# Substitutions in a minibinder against chorismate mutase

A histidine sits on a helix of chorismate mutase from Actinomycetota, offering a binder both a flat ring and hydrogen-bonding groups. Nearby, a helical stretch of the same target mixes acidic side chains with hydrophobic ones. Every structure and outcome described here is a computer prediction, and none comes from a laboratory measurement.

Target sequence: MAIRAIRGATCLTANIAEEMNDAVAELIDQMMIRNRVSSAQVISILLTGTPDLTCAFPAAGIRIHGLTDVPLMCAQEMNVVGALERVVRIMAQVETDQERSEVHHVYLRGAEVLRADLFDDSGQSGQSGQSGQSGKDAQGA

Starting minibinder of 83 residues: DDDYFDEDGNPTDDFFDNNGAPNTFRYWLRRNGYTDIDPDDDDELDRVVGRYLRRYPEDERDEYYRRFRRIYRYFRRNGLLDR

Folding the sequences together gives this model.
């Protein structure tokens, strides 16, 4: 077992607590599923939200998922001009047998442009497949 | 086979206390209005579970289909979606 960090990000279509809760619960669930990590293997979680997200603490989505005894902290993302709006990021530290290069980082709901290996040339993707029914603001932002 | 249910079909200790997947699914079902699907309507249940599983890698979805159908039926049988 080694200690590894898993990165994740997701986007919201609006500053709405129920959407944030669903998006964050989805994100942590997929981070754990794709890396084959159980709750017992999760050491700590750092969450960030962009400054336009003020409806709730993103930690609520982690508690909905059920990680009730995992230490976590929420922070505001750096307010950089031109940065992607309405983003929640997760950094999870886990115990795993995976090597660093084998960790699966997870980017959902339009946050795929934040993955360094995918952003370099086509960061203007008009992504689709938002939760519910193609929430329209995410593609407009 | 299924960490969430024992041989008798009862939830294990991992179902609500240490798991995310059933809780995340329940929240999604309620948010999207899938709280009153007839658990015996296999076609409708499969469509809703299939929609949820789009968030999973495609090559793993078949394994999770059976699991999430069991989870949905458990929630319905125990009144956990109708509140």
């Amino acid at each position: 077992m080694a200690i590894r960090a898993i990165r994740g990000a997701t986007c919201l279509t609006a500053n709405i607590a129920e959407e944030m809760n669903d998006a964050v619960a989805e994100l942590i669930d997929q981070m754990m599923i794709r890396n084959r990590v159980s709750s017992a293997q999760v050491i700590s979680i750092l969450l960030t939200g962009t400054p336009d997200l003020t409806c709730a603490f993103p930690a609520a989505g982690i508690r909905i998922h059920g990680l009730t005894d995992v230490p976590l902290m929420c922070a505001q993302e750096m307010n950089v001009v031109g940065a992607l709006e309405r983003v929640v990021r997760i950094m999870a530290q886990v115990e795993t047998d995976q090597e660093r290069s084998e960790v699966h980082h997870v980017y959902l709901r339009g946050a795929e442009v934040l993955r360094a290996d995918l952003f370099d040339d086509s960061g203007q993707s008009g992504q689709s497949g938002q939760s519910g029914q193609s929430g329209k603001d995410a593609q407009g932002a | 086979d299924d960490d969430y249910f024992d041989e008798d079909g009862n939830p294990t200790d991992d179902f609500f206390d240490n798991n995310g997947a059933p809780n995340t699914f329940r929240y999604w079902l309620r948010r999207n209005g899938y709280t009153d699907i007839d658990p015996d309507d296999d076609d409708e249940l499969d469509r809703v579970v299939g929609r949820y599983l789009r968030r999973y890698p495609e090559d793993e979805r078949d394994e999770y289909y059976r699991r999430f159908r069991r989870i949905y039926r458990y929630f319905r049988r125990n009144g956990l979606l109708d509140r």

In the starting model, binder helix 2 sets N23 against target H65, T24 against target A25 and D29, Y27 against target N21, D22 and I64, and R31 against target E19 and D22. Further along the binder, R55, Y56 and P57 reach the target's stretch from E26 to R34. Each step makes one or two substitutions in the parent sequence, meaning the best design so far, and is judged against it.

## Step 1: N18D

Q: What happens when N18D puts a negative charge in a binder loop?

A: Predicted binding is reduced, and the parent sequence stays. N18 only grazes target S39, and the variant cannot be placed reliably. The charge may be unwelcome near an acidic surface in this version of the loop, but the contacts do not establish a cause.

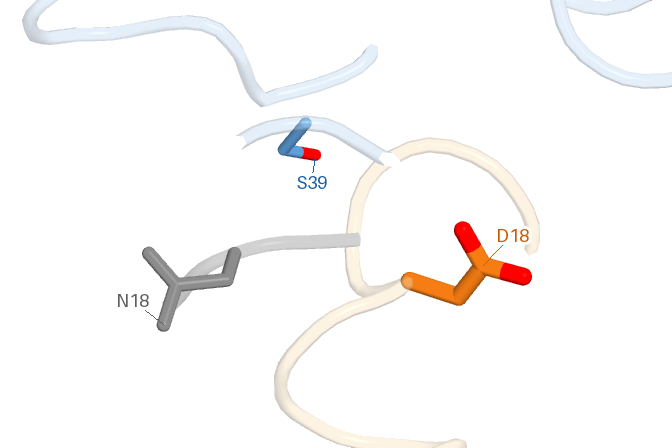
N18D is overlaid on the earlier pose near target S39, with the old side chain gray, the new one orange and target residues blue. Throughout, dashed lines are the polar contacts of just the one model drawn; the text goes by what most predictions agree on, which may be fewer bonds.

## Step 2: E60L

Q: How does the design respond to E60L, which trades an acid for a hydrocarbon in binder helix 4?

A: It is predicted to bind far better and becomes the parent sequence. E60 has no lasting contact with the target, whereas L60 brushes target I33. So light a touch hardly explains the size of the gain, and removing a negative charge near an acidic target may contribute.

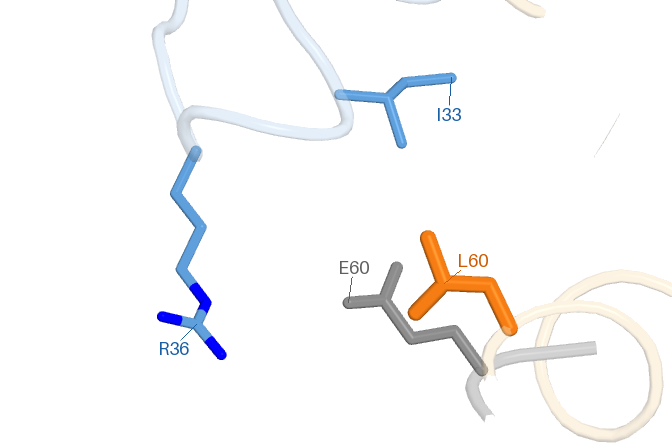
E60L is shown with target I33 and R36.

## Step 3: Y27D and R55P

Q: What follows from Y27D in binder helix 2 together with R55P in helix 3?

A: The variant ranks far lower and is dropped. In the parent sequence, Y27 hydrogen-bonds to target N21 and lies against D22 and I64, while R55 forms salt bridges with target D22 and E26. The variant has no dependable pose. Aspartate probably repels target D22, and proline removes a positive charge and may distort the helix, so either could be responsible.

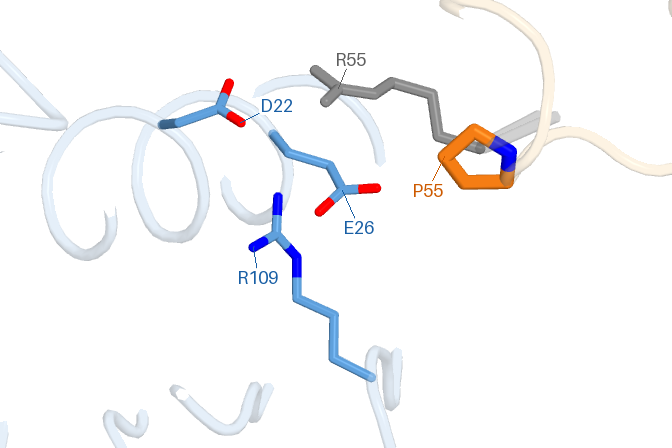
R55P is overlaid on the earlier pose with target D22, E26 and R109.

## Step 4: Y27F and Y64I

Q: Suppose two binder tyrosines become less polar, through Y27F and, in helix 4, Y64I. Where does the design land?

A: It scores far below the parent sequence. F27 still rests against target D22 and I64 but lacks the hydroxyl to bond with N21. The binder's new I64 loses the contact that Y64 makes with target I33. New contacts from binder R55 to target Q30 and from binder Y56 to target D29 do not compensate, and the two substitutions cannot be weighed separately.

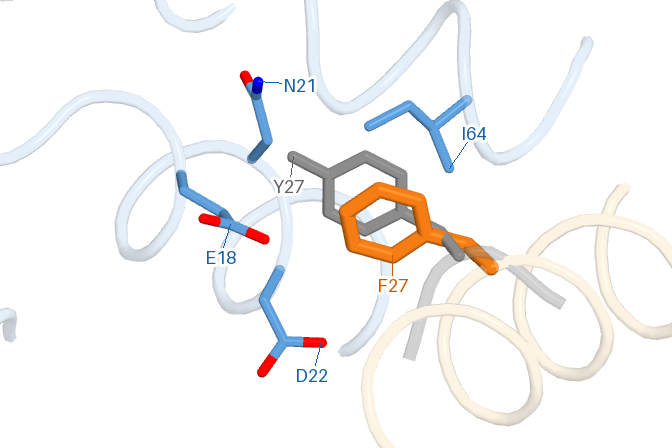
Y27F is shown with target E18, N21, D22 and I64.

## Step 5: G20D and A21G

Q: What do G20D and A21G do near the start of binder helix 2?

A: They are predicted to diminish binding sharply. The backbones of G20 and A21 hydrogen-bond to target H65 and D29 respectively, and the variant's placement is uncertain. Aspartate may crowd this close approach or repel D29, while glycine at 21 may loosen the helix.

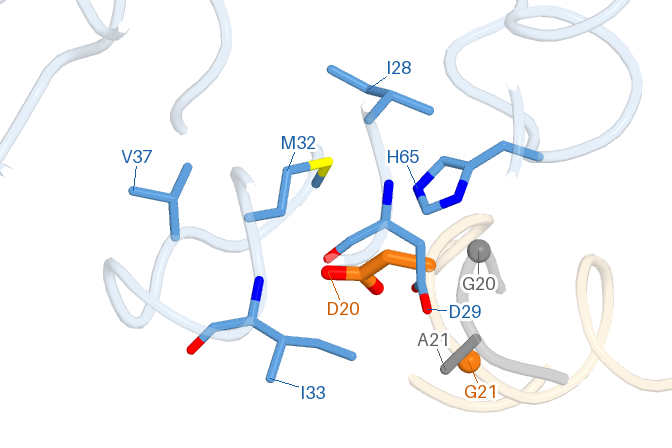
G20D and A21G are overlaid on the earlier pose near target D29, M32, I33 and H65.

## Step 6: R31K and Y64D

Q: How does R31K in binder helix 2 fare alongside Y64D?

A: The pair ranks far lower. R31 forms a salt bridge with target D22 and Y64 leans on target I33, but no trustworthy arrangement emerges for their replacements. Lysine keeps the charge with less reach, while aspartate is a poor partner for isoleucine. Chemistry makes Y64D the likelier cause, although this step does not isolate it.

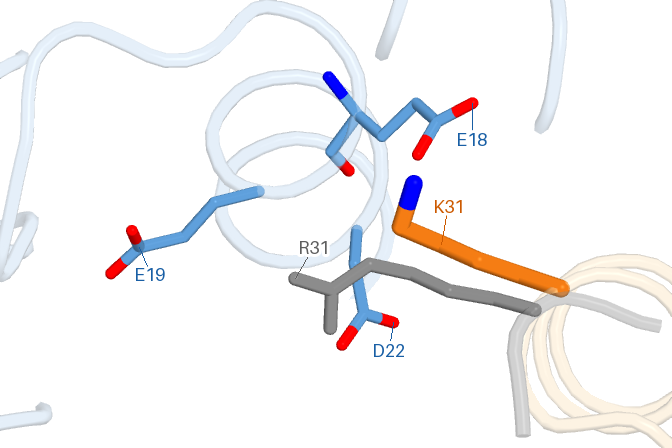
R31K is overlaid on the earlier pose with target E18, E19 and D22.

## Step 7: G20F and T24S

Q: What if G20F adds a ring to binder helix 2 while T24S removes a methyl group?

A: Predicted binding is greatly reduced. In the parent sequence, T24 nestles against target A25 and D29, and both it and the G20 backbone hydrogen-bond to target H65. The variant's pose is too uncertain to assign contacts. Phenylalanine may be too bulky here, and serine may cover A25 less well.

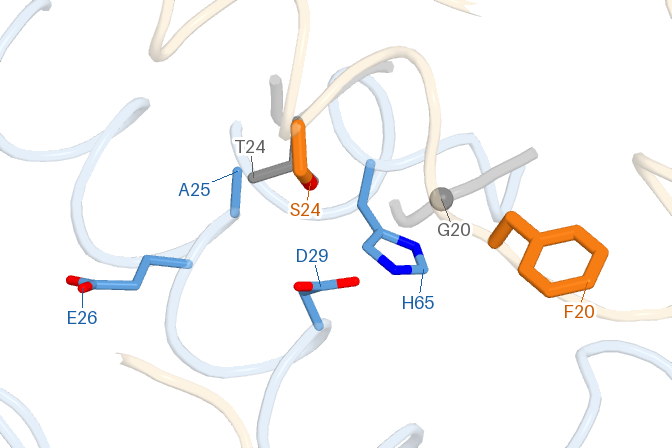
T24S and G20F are shown with target A25, E26, D29 and H65.

## Step 8: N23L

Q: What comes of N23L, which swaps an amide in binder helix 2 for a hydrocarbon of similar size?

A: Predicted binding is essentially unchanged, and the parent sequence keeps N23. Leucine gives up the hydrogen bond to the backbone of target H65 but still lies against that residue, and binder N18 gains a backbone hydrogen bond with target S39. Either the lost bond matters little or the new one offsets it.

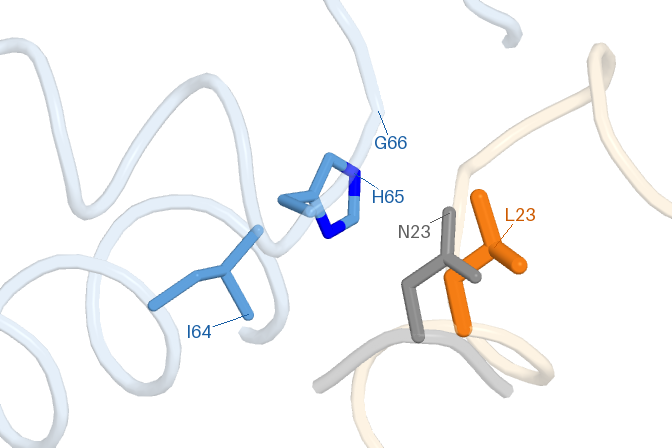
N23L is shown with target I64, H65 and G66.

## Step 9: N18D and N19P

Q: How does N18D fare when joined by N19P at the start of binder helix 2?

A: The design is predicted to bind better, and both substitutions are carried forward. Where N18 skims target S39, D18 sits against S38 and S39 and hydrogen-bonds to the S39 backbone. Binder position 19 only grazes target H65, before and after. Proline suits the first turn of a helix and may hold the aspartate in place. That could explain the contrast with step 1, though the parent sequence has also gained L60 since then.

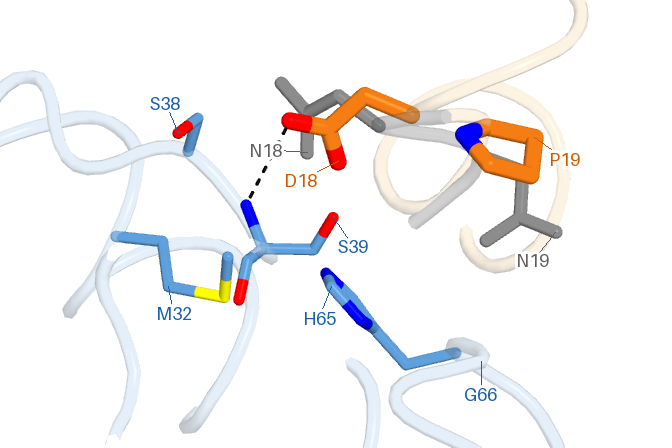
N18D and N19P are shown with target M32, S38, S39, H65 and G66.

## Step 10: R55H and E63Y

Q: What happens when R55H and, in binder helix 4, E63Y replace charged side chains with rings?

A: The variant scores below the parent sequence. H55 hydrogen-bonds to target E26 where R55 makes a salt bridge, and Y63 loses the salt bridge from E63 to target R36. Binder helix 2 gains bonds to target H65 and E18, but loses its hydrogen bond to N21 and its contact with E19. The missing charge pairs plausibly outweigh the gains.

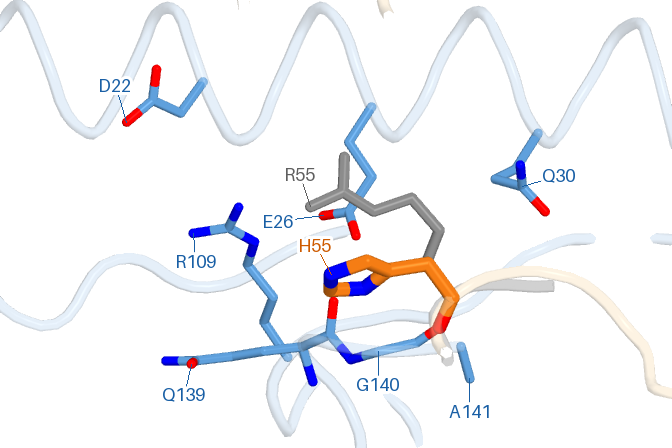
R55H is shown with target residues including D22, E26, Q30 and R109.

## Step 11: G20T and Y27K

Q: Where do G20T and Y27K, both in binder helix 2, leave the design?

A: It is predicted to bind far worse. G20 lightly touches target D29 and H65, and Y27 spans target N21, D22 and I64, whereas the variant finds no convincing fit. Lysine could in principle pair with D22 but lacks the ring's flat surface, and branched threonine may not fit where glycine does.

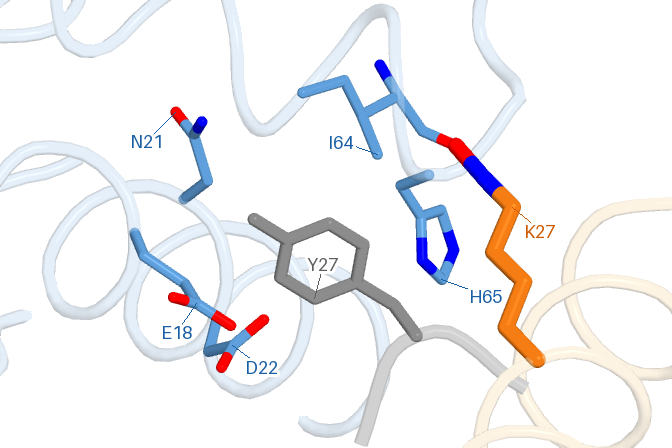
Y27K is shown with target E18, N21, D22, I64 and H65.

## Step 12: D18H

Q: What is the effect of D18H alone in the binder loop?

A: The design ranks lower, so D18 stays. Histidine loses the contacts with target S38 and S39, including the hydrogen bond, and merely brushes V37. A new bond from binder T24 to target H65 does not make up for this. A compact carboxylate seems better suited to accepting a hydrogen bond from this piece of backbone.

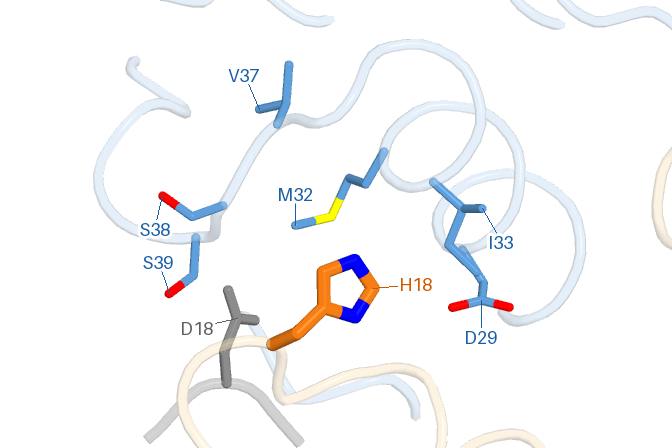
D18H is shown with target residues including V37, S38 and S39.

## Step 13: A21V and G50R

Q: What results from enlarging two small binder residues, with A21V in helix 2 and G50R in helix 3?

A: Predicted binding is improved, and both substitutions enter the parent sequence. A21 offers a backbone hydrogen bond to target D29, while V21 instead presses against target I33, a natural hydrophobic match. Position 50 makes no lasting contact either way, but arginine could steady the helix or complement the target's negative charge, so the credit cannot be assigned.

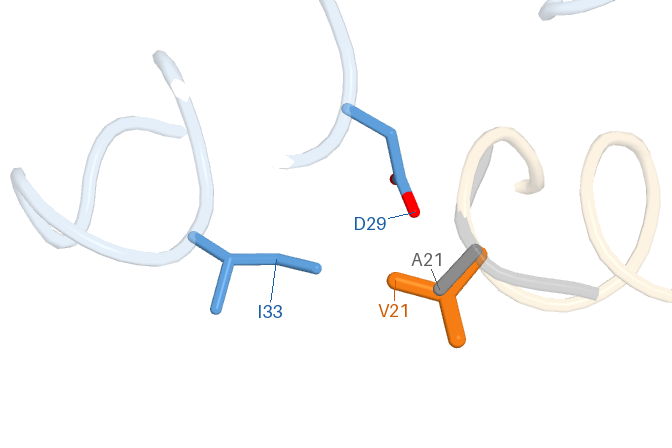
A21V is shown with target D29 and I33.

## Step 14: D18S and N23H

Q: How does the binder take two polar exchanges, D18S and N23H?

A: It scores far below the parent sequence. S18 hydrogen-bonds to target S39 but lacks aspartate's snug contact with S38 and S39. H23 loses the bond to the target H65 backbone and only skims I64, H65 and G66. Binder Y27 also loses its bond to target N21, and binder R31 shifts from target E19 toward E18, suggesting that helix 2 sits differently.

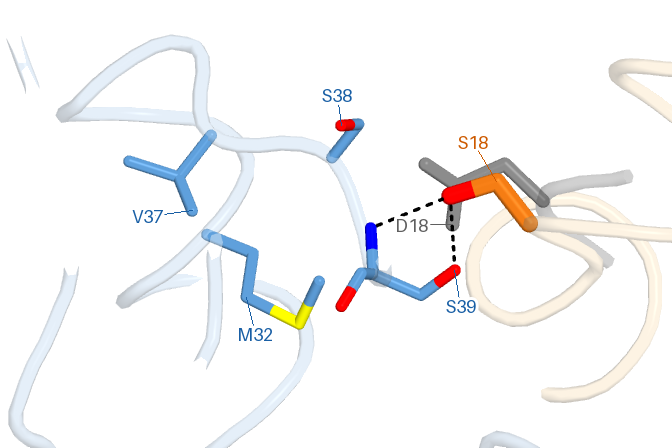
D18S is shown with target M32, V37, S38 and S39.

## Step 15: Y27H and L60E

Q: What if Y27H changes the ring at binder position 27 while L60E restores the starting glutamate?

A: Together they are predicted to diminish binding greatly. H27 still meets target D22 and I64, but hydrogen-bonds to D22 instead of N21. E60 loses leucine's light touch on target I33, and the salt bridge from binder R55 to target D22 disappears. Step 2 suggests that L60E accounts for much of the drop, leaving the cost of histidine uncertain.

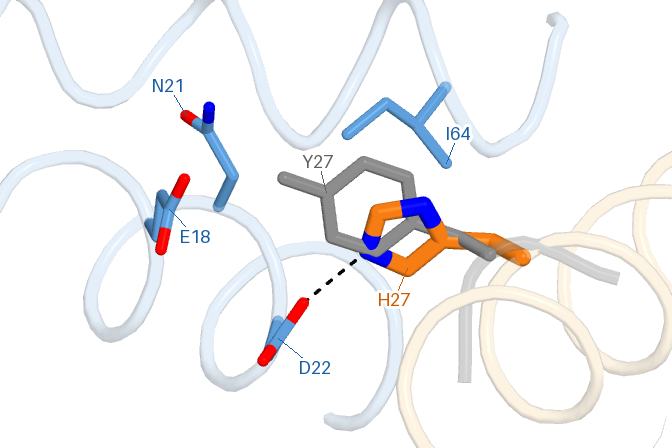
Y27H is shown with target E18, N21, D22 and I64.

## Step 16: D17N and N23I

Q: How does D17N in binder helix 1 fare in combination with N23I?

A: The variant ranks far lower and is set aside. The D17 backbone hydrogen-bonds to target S39, which N17 only grazes. I23 loses asparagine's bond and close contact with target H65. Binder T24 and Y27 gain hydrogen bonds to target H65 and D22 but let go of A25 and N21. Isoleucine branches nearer the backbone than the tolerated leucine and may fit less well, though D17N could share the blame.

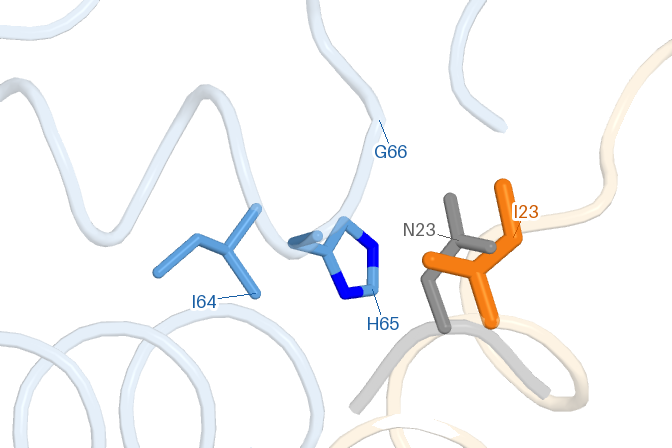
N23I is shown with target I64, H65 and G66.

## The resulting design

The best design is the one from step 13, carrying N18D, N19P, A21V, G50R and E60L. It ranks far higher than the starting design, and its interface is predicted with confidence.

Final sequence: DDDYFDEDGNPTDDFFDDPGVPNTFRYWLRRNGYTDIDPDDDDELDRVVRRYLRRYPEDLRDEYYRRFRRIYRYFRRNGLLDR

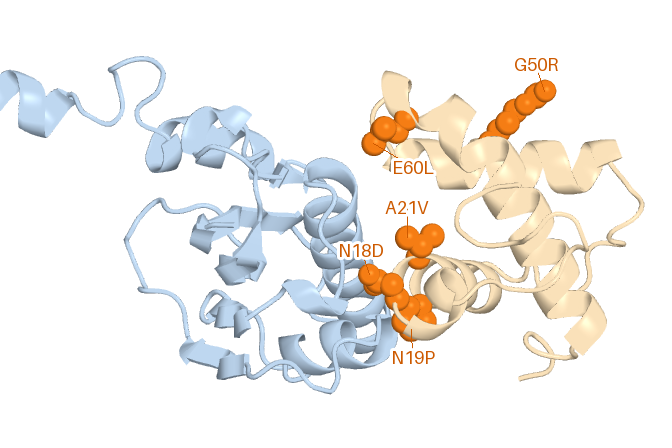
The whole final complex is shown with the target pale blue, the binder pale orange and side chains that differ from the start as orange spheres.

## What this target wants from a binder

The predictions favor an interface carried by binder helix 2. Its tyrosine at 27 supplies a ring for target D22 and I64 and a hydrogen bond for N21, and its threonine at 24 covers target A25 and D29. Position 23 should lie closely against target H65, as both asparagine and leucine do. Binder arginines at 31 and 55 answer the target's acidic D22 and E26.

Around target I33, the models favor hydrophobic and aromatic side chains, here binder V21, Y56, L60 and Y64, with the clearest evidence for leucine over glutamate at 60. At the target's S38 and S39, they favor a backbone hydrogen bond from binder position 17 and an aspartate at 18, which helps only in designs that also carry P19 and L60.

Predicted binding suffers in designs that put acids at binder positions 27, 60 or 64, enlarge G20, or replace Y27 or either interface arginine. Most of those substitutions come in pairs, so they are changes to avoid provisionally, with their individual costs unresolved.